# Refining a minibinder against V-type ATP synthase subunit F

The target is the V-type ATP synthase subunit F protein from Nitrososphaerota, or possibly one domain of it.

Target sequence: MKIFTVGSKSFVTSFQLAGVPGIISESPQKALEDIKKLTDDSDVGLVLVSDDITESINDELTALRAEKSTLVFALPATGSEKTEVDYRVMLKKILGV

Starting minibinder, 63 residues: SPPPKEVLIERIEIAAEAGDMTAAAAAIKQLVENYFKNRKEMEEIVLEIQKAFKKGIEKAKKQ

Predicted starting complex, target first:
Amino acid sequence: MKIFTVGSKSFVTSFQLAGVPGIISESPQKALEDIKKLTDDSDVGLVLVSDDITESINDELTALRAEKSTLVFALPATGSEKTEVDYRVMLKKILGV
Amino acid sequence: SPPPKEVLIERIEIAAEAGDMTAAAAAIKQLVENYFKNRKEMEEIVLEIQKAFKKGIEKAKKQ
């Protein structure tokens, strides 16, 4: 079982230094394509996505979570905006699977 | 043998407080590789990871 990341260069690079492979995807459309490919790979059990891309592709991620056994969830991107984002809103989106 | 689940979760919180995403990533990797065995545990681990991040970020903001 493998872990992959999808997201901004800084997010993906931080995980790569820890030994977690990833795909740098700096647009929502590219990120969605990369996530879809990873959810089709039976060796991939977990995909971590940088928070800064989930807002514009949330509906499609929800559909993937319903169709695939692969777990997809978002983490805060390092150096992202000073955020007061409601943590519960983020958890609700992840728990929708 | 791998560190206990509770130790790894604590490491995520500490790393998030320090802004050390690489240390957080290392702890997440160990947690998933050693404790991610079935769908129920997958969901529990995701919740614990998110909770630990939130706690660490909140502590950093209060300093």

The site is largely hydrophobic. Binder helix 2 lies against a target helix carrying Ser14, Phe15, Leu17 and Ala18, and reaches the adjoining loop. Binder helix 3 covers the target's strand residues Leu71, Phe73 and Leu75, then continues over Pro76.

All structures and binding effects described here are computed, not measured. Each variant is made from the best design so far, and substitutions always refer to the binder.

## 1. T22V and V46A

The binder is changed by T22V and V46A, and the predicted result is enhanced binding. Thr22 hydrogen-bonds to the backbone of target Ser14; valine gives up that bond and rests against Ser14 and Leu17. Ala46 keeps its predecessor's contact with target Phe73, which binder Leu47 now also reaches. The smaller side chain may let helix 3 settle closer, although neither substitution is tested alone. Both are carried forward.

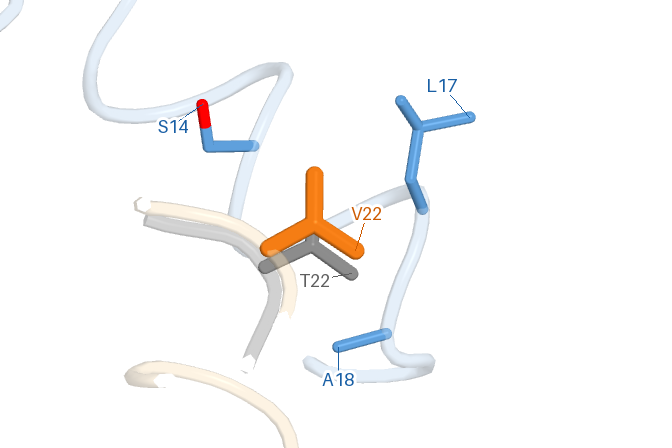
T22V beside target Ser14, Leu17 and Ala18, with the old side chain gray, the new one orange and target residues blue. Here and below, any dashes link polar atoms that lie close in one sampled model; the text goes by what most predictions agree on, which may be fewer bonds.

## 2. I9V and N38S

With I9V and N38S, computed binding comes out about equal to that of the best design so far. Position 9 in helix 1 and position 38 in a loop make no lasting target contact before or after, which may explain why shortening them matters little. Neither is kept.

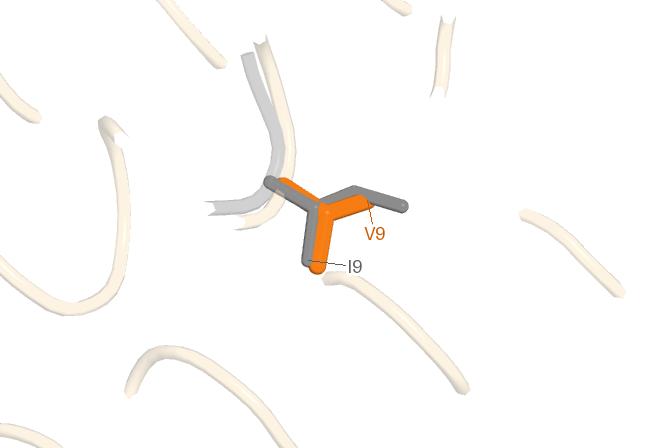
I9V, with no target residue near enough to show.

## 3. E43M, I49L, F53Q and I57R

Together, E43M, I49L, F53Q and I57R are predicted to be severely detrimental to binding. All lie in helix 3, where Glu43 meets target Leu71, Ile49 grazes Leu75, Phe53 covers Leu75 and Pro76, and Ile57 rests on Pro76. The variant cannot be placed reliably, so its contacts are unknown. Polar glutamine and charged arginine plausibly suit this nonpolar patch poorly. The set is dropped.

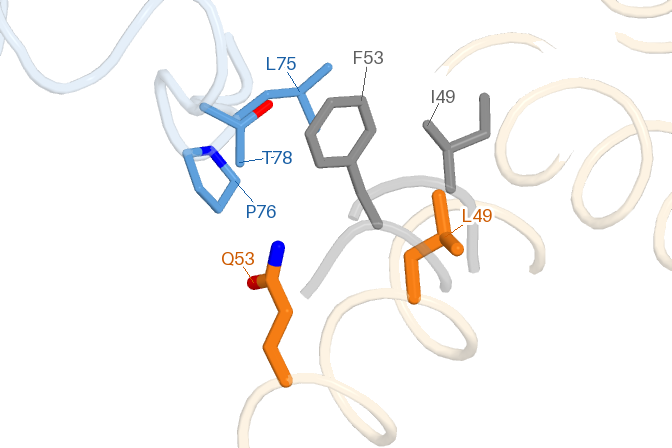
F53Q and I49L, laid onto the earlier design's pose, near target Leu75, Pro76 and Thr78.

## 4. M21F, K29D and L47H

The binder receives M21F, K29D and L47H, and a large impairment of modelled binding follows. Beforehand, Met21 lightly touches target Phe11, Ser14, Phe15 and Thr78, Lys29 lies along Gly19 and Val20, and Leu47 meets Phe73. Again no dependable pose emerges. Phenylalanine might crowd its neighbors, aspartate lacks lysine's long hydrocarbon stem, and histidine is more polar than leucine. Any of these could contribute, and none is kept.

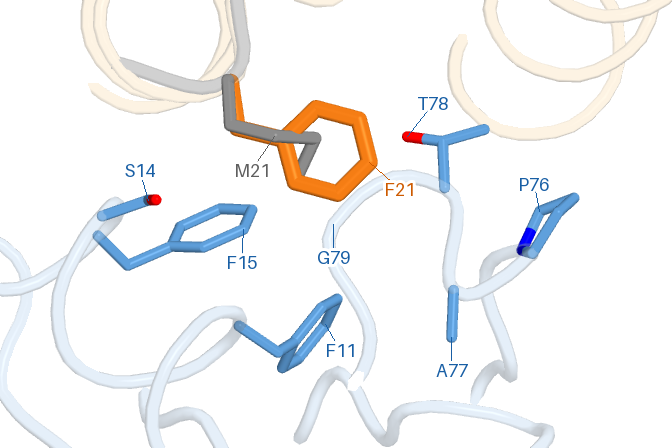
M21F, laid onto the earlier design's pose, among target Phe11, Ser14, Phe15 and Pro76 through Gly79.

## 5. A25G, F36A and I57Y

With A25G, F36A and I57Y, predicted binding comes out much stronger than for the best design so far. Ala25 sits against target Phe15, whereas glycine only brushes Phe15, Ala18 and Val20. Trimming loop residue Phe36 removes its contact with target Leu46, which binder Met42 and Ala46 take up. Tyr57, like isoleucine, meets target Pro76, and aromatic rings often stack well on proline. Either that pairing or the repacking could explain the gain. All three are carried forward.

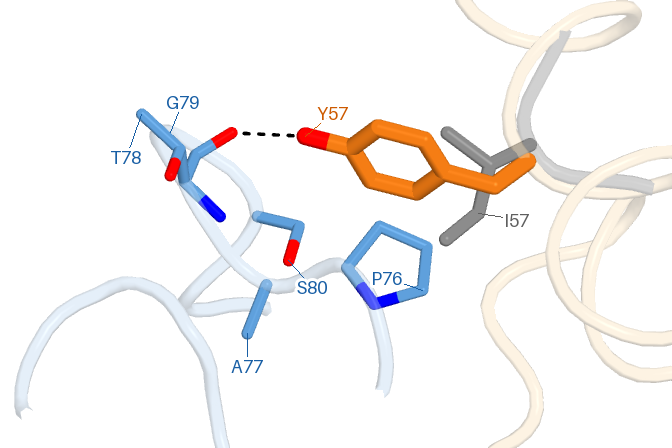
I57Y beside target Pro76 through Ser80, with the old binder laid onto the new pose.

## 6. E43K, A46V and Y57I

Applied to this binder, E43K, A46V and Y57I are predicted to harm binding greatly. Lys43 only skims target Leu71, and Ile57 only skims Pro76 and Thr78, where their predecessors sat firmly on Leu71 and Pro76. Val46 retains target Leu46 and Phe73, but binder Ile28 loses target Leu48 and binder Gln50 loses Leu75. The pattern suggests a generally looser fit, and the variant is discarded.

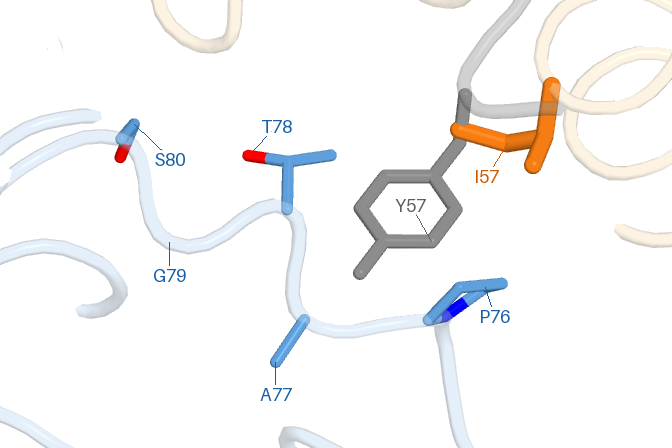
Y57I beside target Pro76 through Ser80.

## 7. N38S and F53Y

The changes are N38S and F53Y, and the computed effect is impaired binding. Position 38 grazes target Met1 with either side chain, although neighboring Arg39 loses its hydrogen bond to the backbone of target Ser69. Tyr53 covers target Leu75 and Pro76 as phenylalanine does. Its added hydroxyl may carry a cost in this setting. Neither substitution is kept.

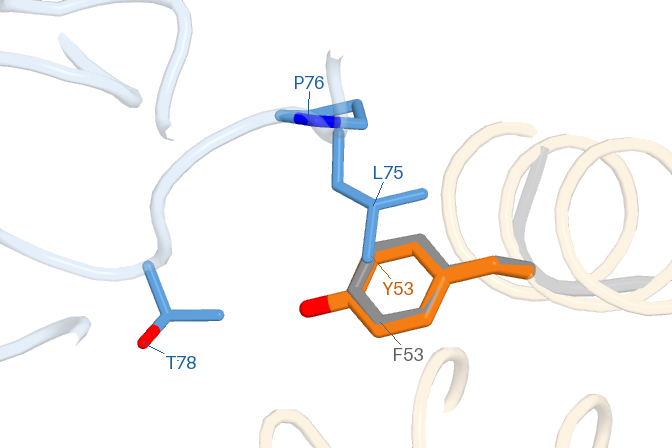
F53Y near target Leu75, Pro76 and Thr78, with the old binder laid onto the new pose.

## 8. Q30E and F53Y

With Q30E and F53Y, modelled binding is weaker than for the best design so far. Position 30 in helix 2 has no stable target contact either way. Tyr53 again keeps target Leu75 and Pro76, while binder Gln50 loses Leu75. Two setbacks sharing F53Y suggest that this design prefers phenylalanine to tyrosine there. The pair is dropped.

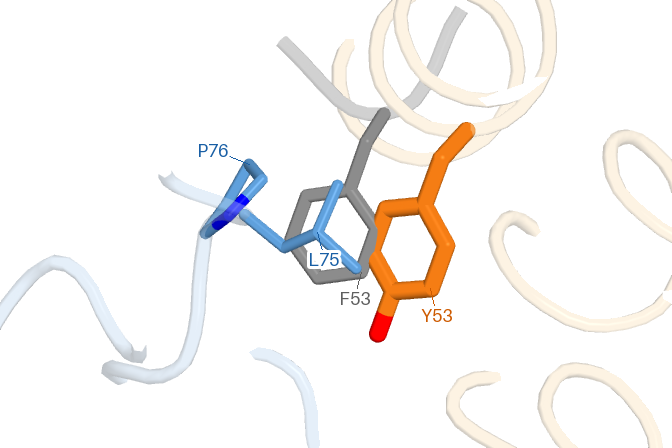
F53Y against target Leu75 and Pro76.

## 9. I14Y, R39Q and F53L

I14Y, R39Q and F53L are expected to be strongly detrimental to binding. In helix 1, Tyr14 loses the contact isoleucine makes with target Lys93. Gln39 preserves the backbone hydrogen bond to target Ser69 but not arginine's packing there, and Leu53 holds target Leu75 but not Pro76. The pose also shifts, so the loss cannot be assigned to one position. None is kept.

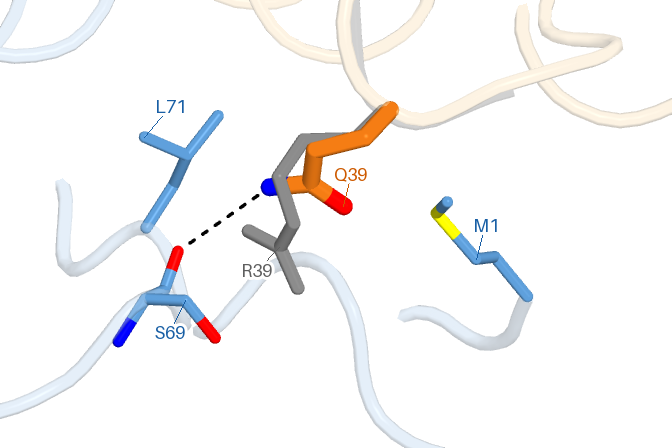
R39Q near target Met1, Ser69 and Leu71, with the old binder laid onto the new pose.

## 10. A26T, K29Y, F53Y and K54R

The binder takes A26T, K29Y, F53Y and K54R, and predicted binding falls sharply. Thr26 still grazes target Ala18, Tyr29 still lies on Gly19 and Val20, and Tyr53 still covers Leu75 and Pro76. Arg54 loses lysine's contact with target Pro76, and binder Val22, Met42 and Gln50 also shed contacts. Added bulk may disturb the seating of both helices. The variant is set aside.

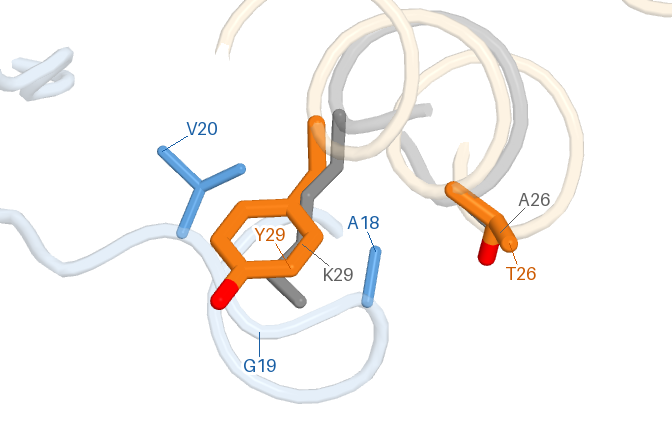
K29Y and A26T beside target Ala18, Gly19 and Val20.

## 11. A18N, L47M and Y57L

With A18N, L47M and Y57L, computed binding roughly matches the best design so far. Asn18 in helix 1 gives up alanine's contact with target Val89. Met47 keeps target Phe73 and Leu57 keeps Pro76, suggesting that other hydrophobic side chains can serve at these positions and that a ring at 57 is not essential. The best design so far is unchanged.

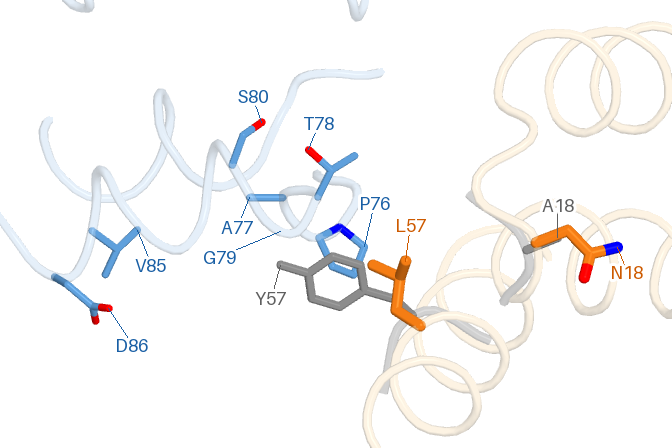
Y57L and A18N with target Pro76 through Ser80, Val85 and Asp86.

## 12. V22T, A46V and Y57I

The reversions V22T, A46V and Y57I are predicted to be very damaging to binding. Thr22 regains its hydrogen bond to target Ser14, while Val46 and Ile57 keep their predecessors' partners. However, the pose shifts, binder Leu47 leaves target Phe73, and binder Gln50 loses its hydrogen bond to the backbone of Ala74. Variant 6 shares A46V and Y57I, so one or both of these stiff, beta-branched residues probably fit poorly. Nothing is carried forward.

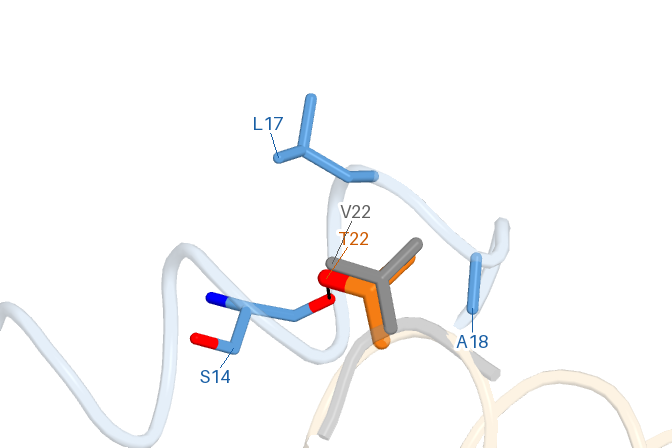
V22T beside target Ser14, Leu17 and Ala18.

## 13. M42V and E43L

Helix 3 is changed by M42V and E43L, and what follows is a large predicted loss of binding. Val42 retains methionine's partners, target Met1, Leu46 and Leu71. Leu43 reaches beyond target Leu71 to Phe73, Leu91 and Ile94. Yet the binder moves, its Val22 leaving target Ala18 and its Gln50 leaving Leu75. The new hydrophobic contacts may come at the expense of overall fit. Both substitutions are dropped.

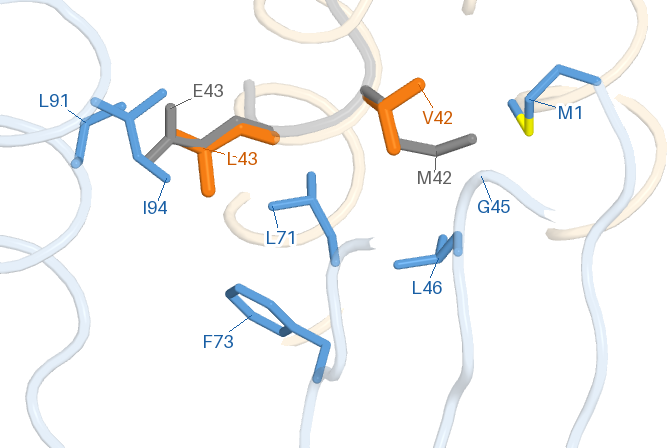
M42V and E43L among target Met1, Leu46, Leu71, Phe73, Leu91 and Ile94, with the old binder laid onto the new pose.

## 14. E17Y, G25A, F53V and K62A

With E17Y, G25A, F53V and K62A, modelled binding comes out stronger than for the best design so far. Tyr17 in helix 1 loses glutamate's contact with target Val89, and position 62 stays off the interface. Ala25 restores firm contact with target Phe15, and alanine generally stabilizes a helix better than glycine. Val53 holds only target Pro76, but in the shifted pose binder Ile49 takes over Leu75, perhaps compensating for the missing ring. All four are carried forward.

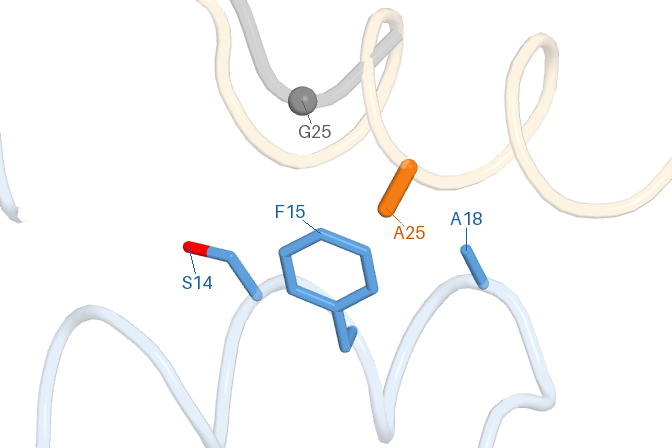
G25A beside target Ser14, Phe15 and Ala18.

## 15. Y17A, V53Y and A60L

Applied together, Y17A, V53Y and A60L are predicted to benefit binding. Position 17 remains without a steady partner, while Leu60, unlike alanine, lightly touches target Lys82. Tyr53 spans target Leu75 and Pro76, replacing binder Ile49 on Leu75. Here tyrosine succeeds valine, whereas in variants 7 and 8 it replaces phenylalanine, so regaining a ring may outweigh any cost of the hydroxyl. All three are kept.

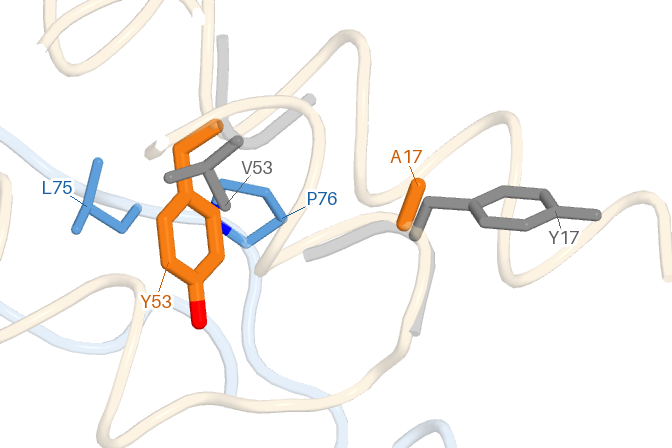
V53Y and Y17A, shown with target Leu75 and Pro76.

## 16. I9V, A25G and N38S

The binder is changed by I9V, A25G and N38S, and computed binding is impaired. Position 9 stays clear of the target and position 38 still grazes target Met1. Gly25 loosens the contact with target Phe15, and binder Arg39 loses Ser69 and Leu71. Because I9V and N38S together are neutral in variant 2, glycine is the likeliest cause, and variant 5 may improve despite it. None is kept.

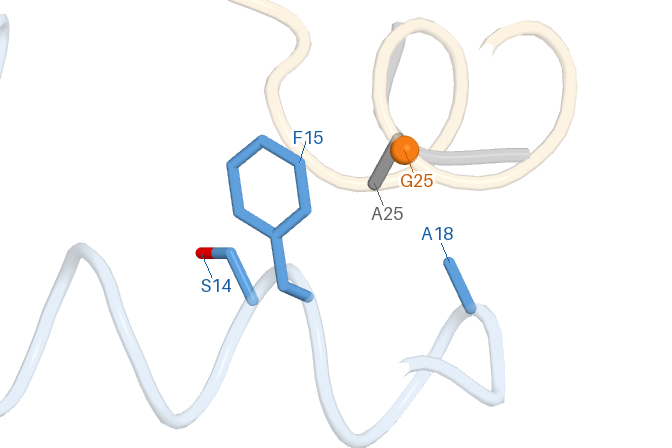
A25G beside target Ser14, Phe15 and Ala18.

## The resulting design

Variant 15 is the best overall and is predicted to bind far better than the start, with a confidently modelled interface. It carries E17A, T22V, F36A, V46A, F53Y, I57Y, A60L and K62A.

Final sequence: SPPPKEVLIERIEIAAAAGDMVAAAAAIKQLVENYAKNRKEMEEIALEIQKAYKKGYEKLKAQ

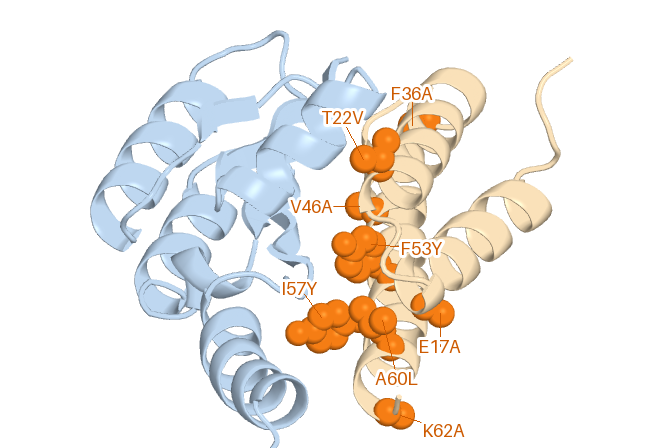
The final complex, with the target pale blue, the binder pale orange and side chains that differ from the start as orange spheres.

## What this target wants

On binder helix 2, the predictions favor compact nonpolar side chains facing the target helix: Val22 against Ser14 and Leu17, and Ala25 against Phe15. Binder Met21, Ile28, Val32 and the long stem of Lys29 complete this face.

On helix 3, they favor Met42 and a small Ala46 against the target strands, with leucine or methionine at 47 on target Phe73. Binder Arg39 and Gln50 supply hydrogen bonds to the target backbone. Positions 53 and 57 need hydrophobic surface around target Pro76. Tyrosine provides it at both, although the preference at 53 depends on the surrounding design.

The predictions argue against pairing Val46 with Ile57, placing strongly polar residues over target Pro76, combining M42V with E43L, and probably using glycine at 25. Since every variant changes several residues, these preferences are firmer for combinations than for single positions.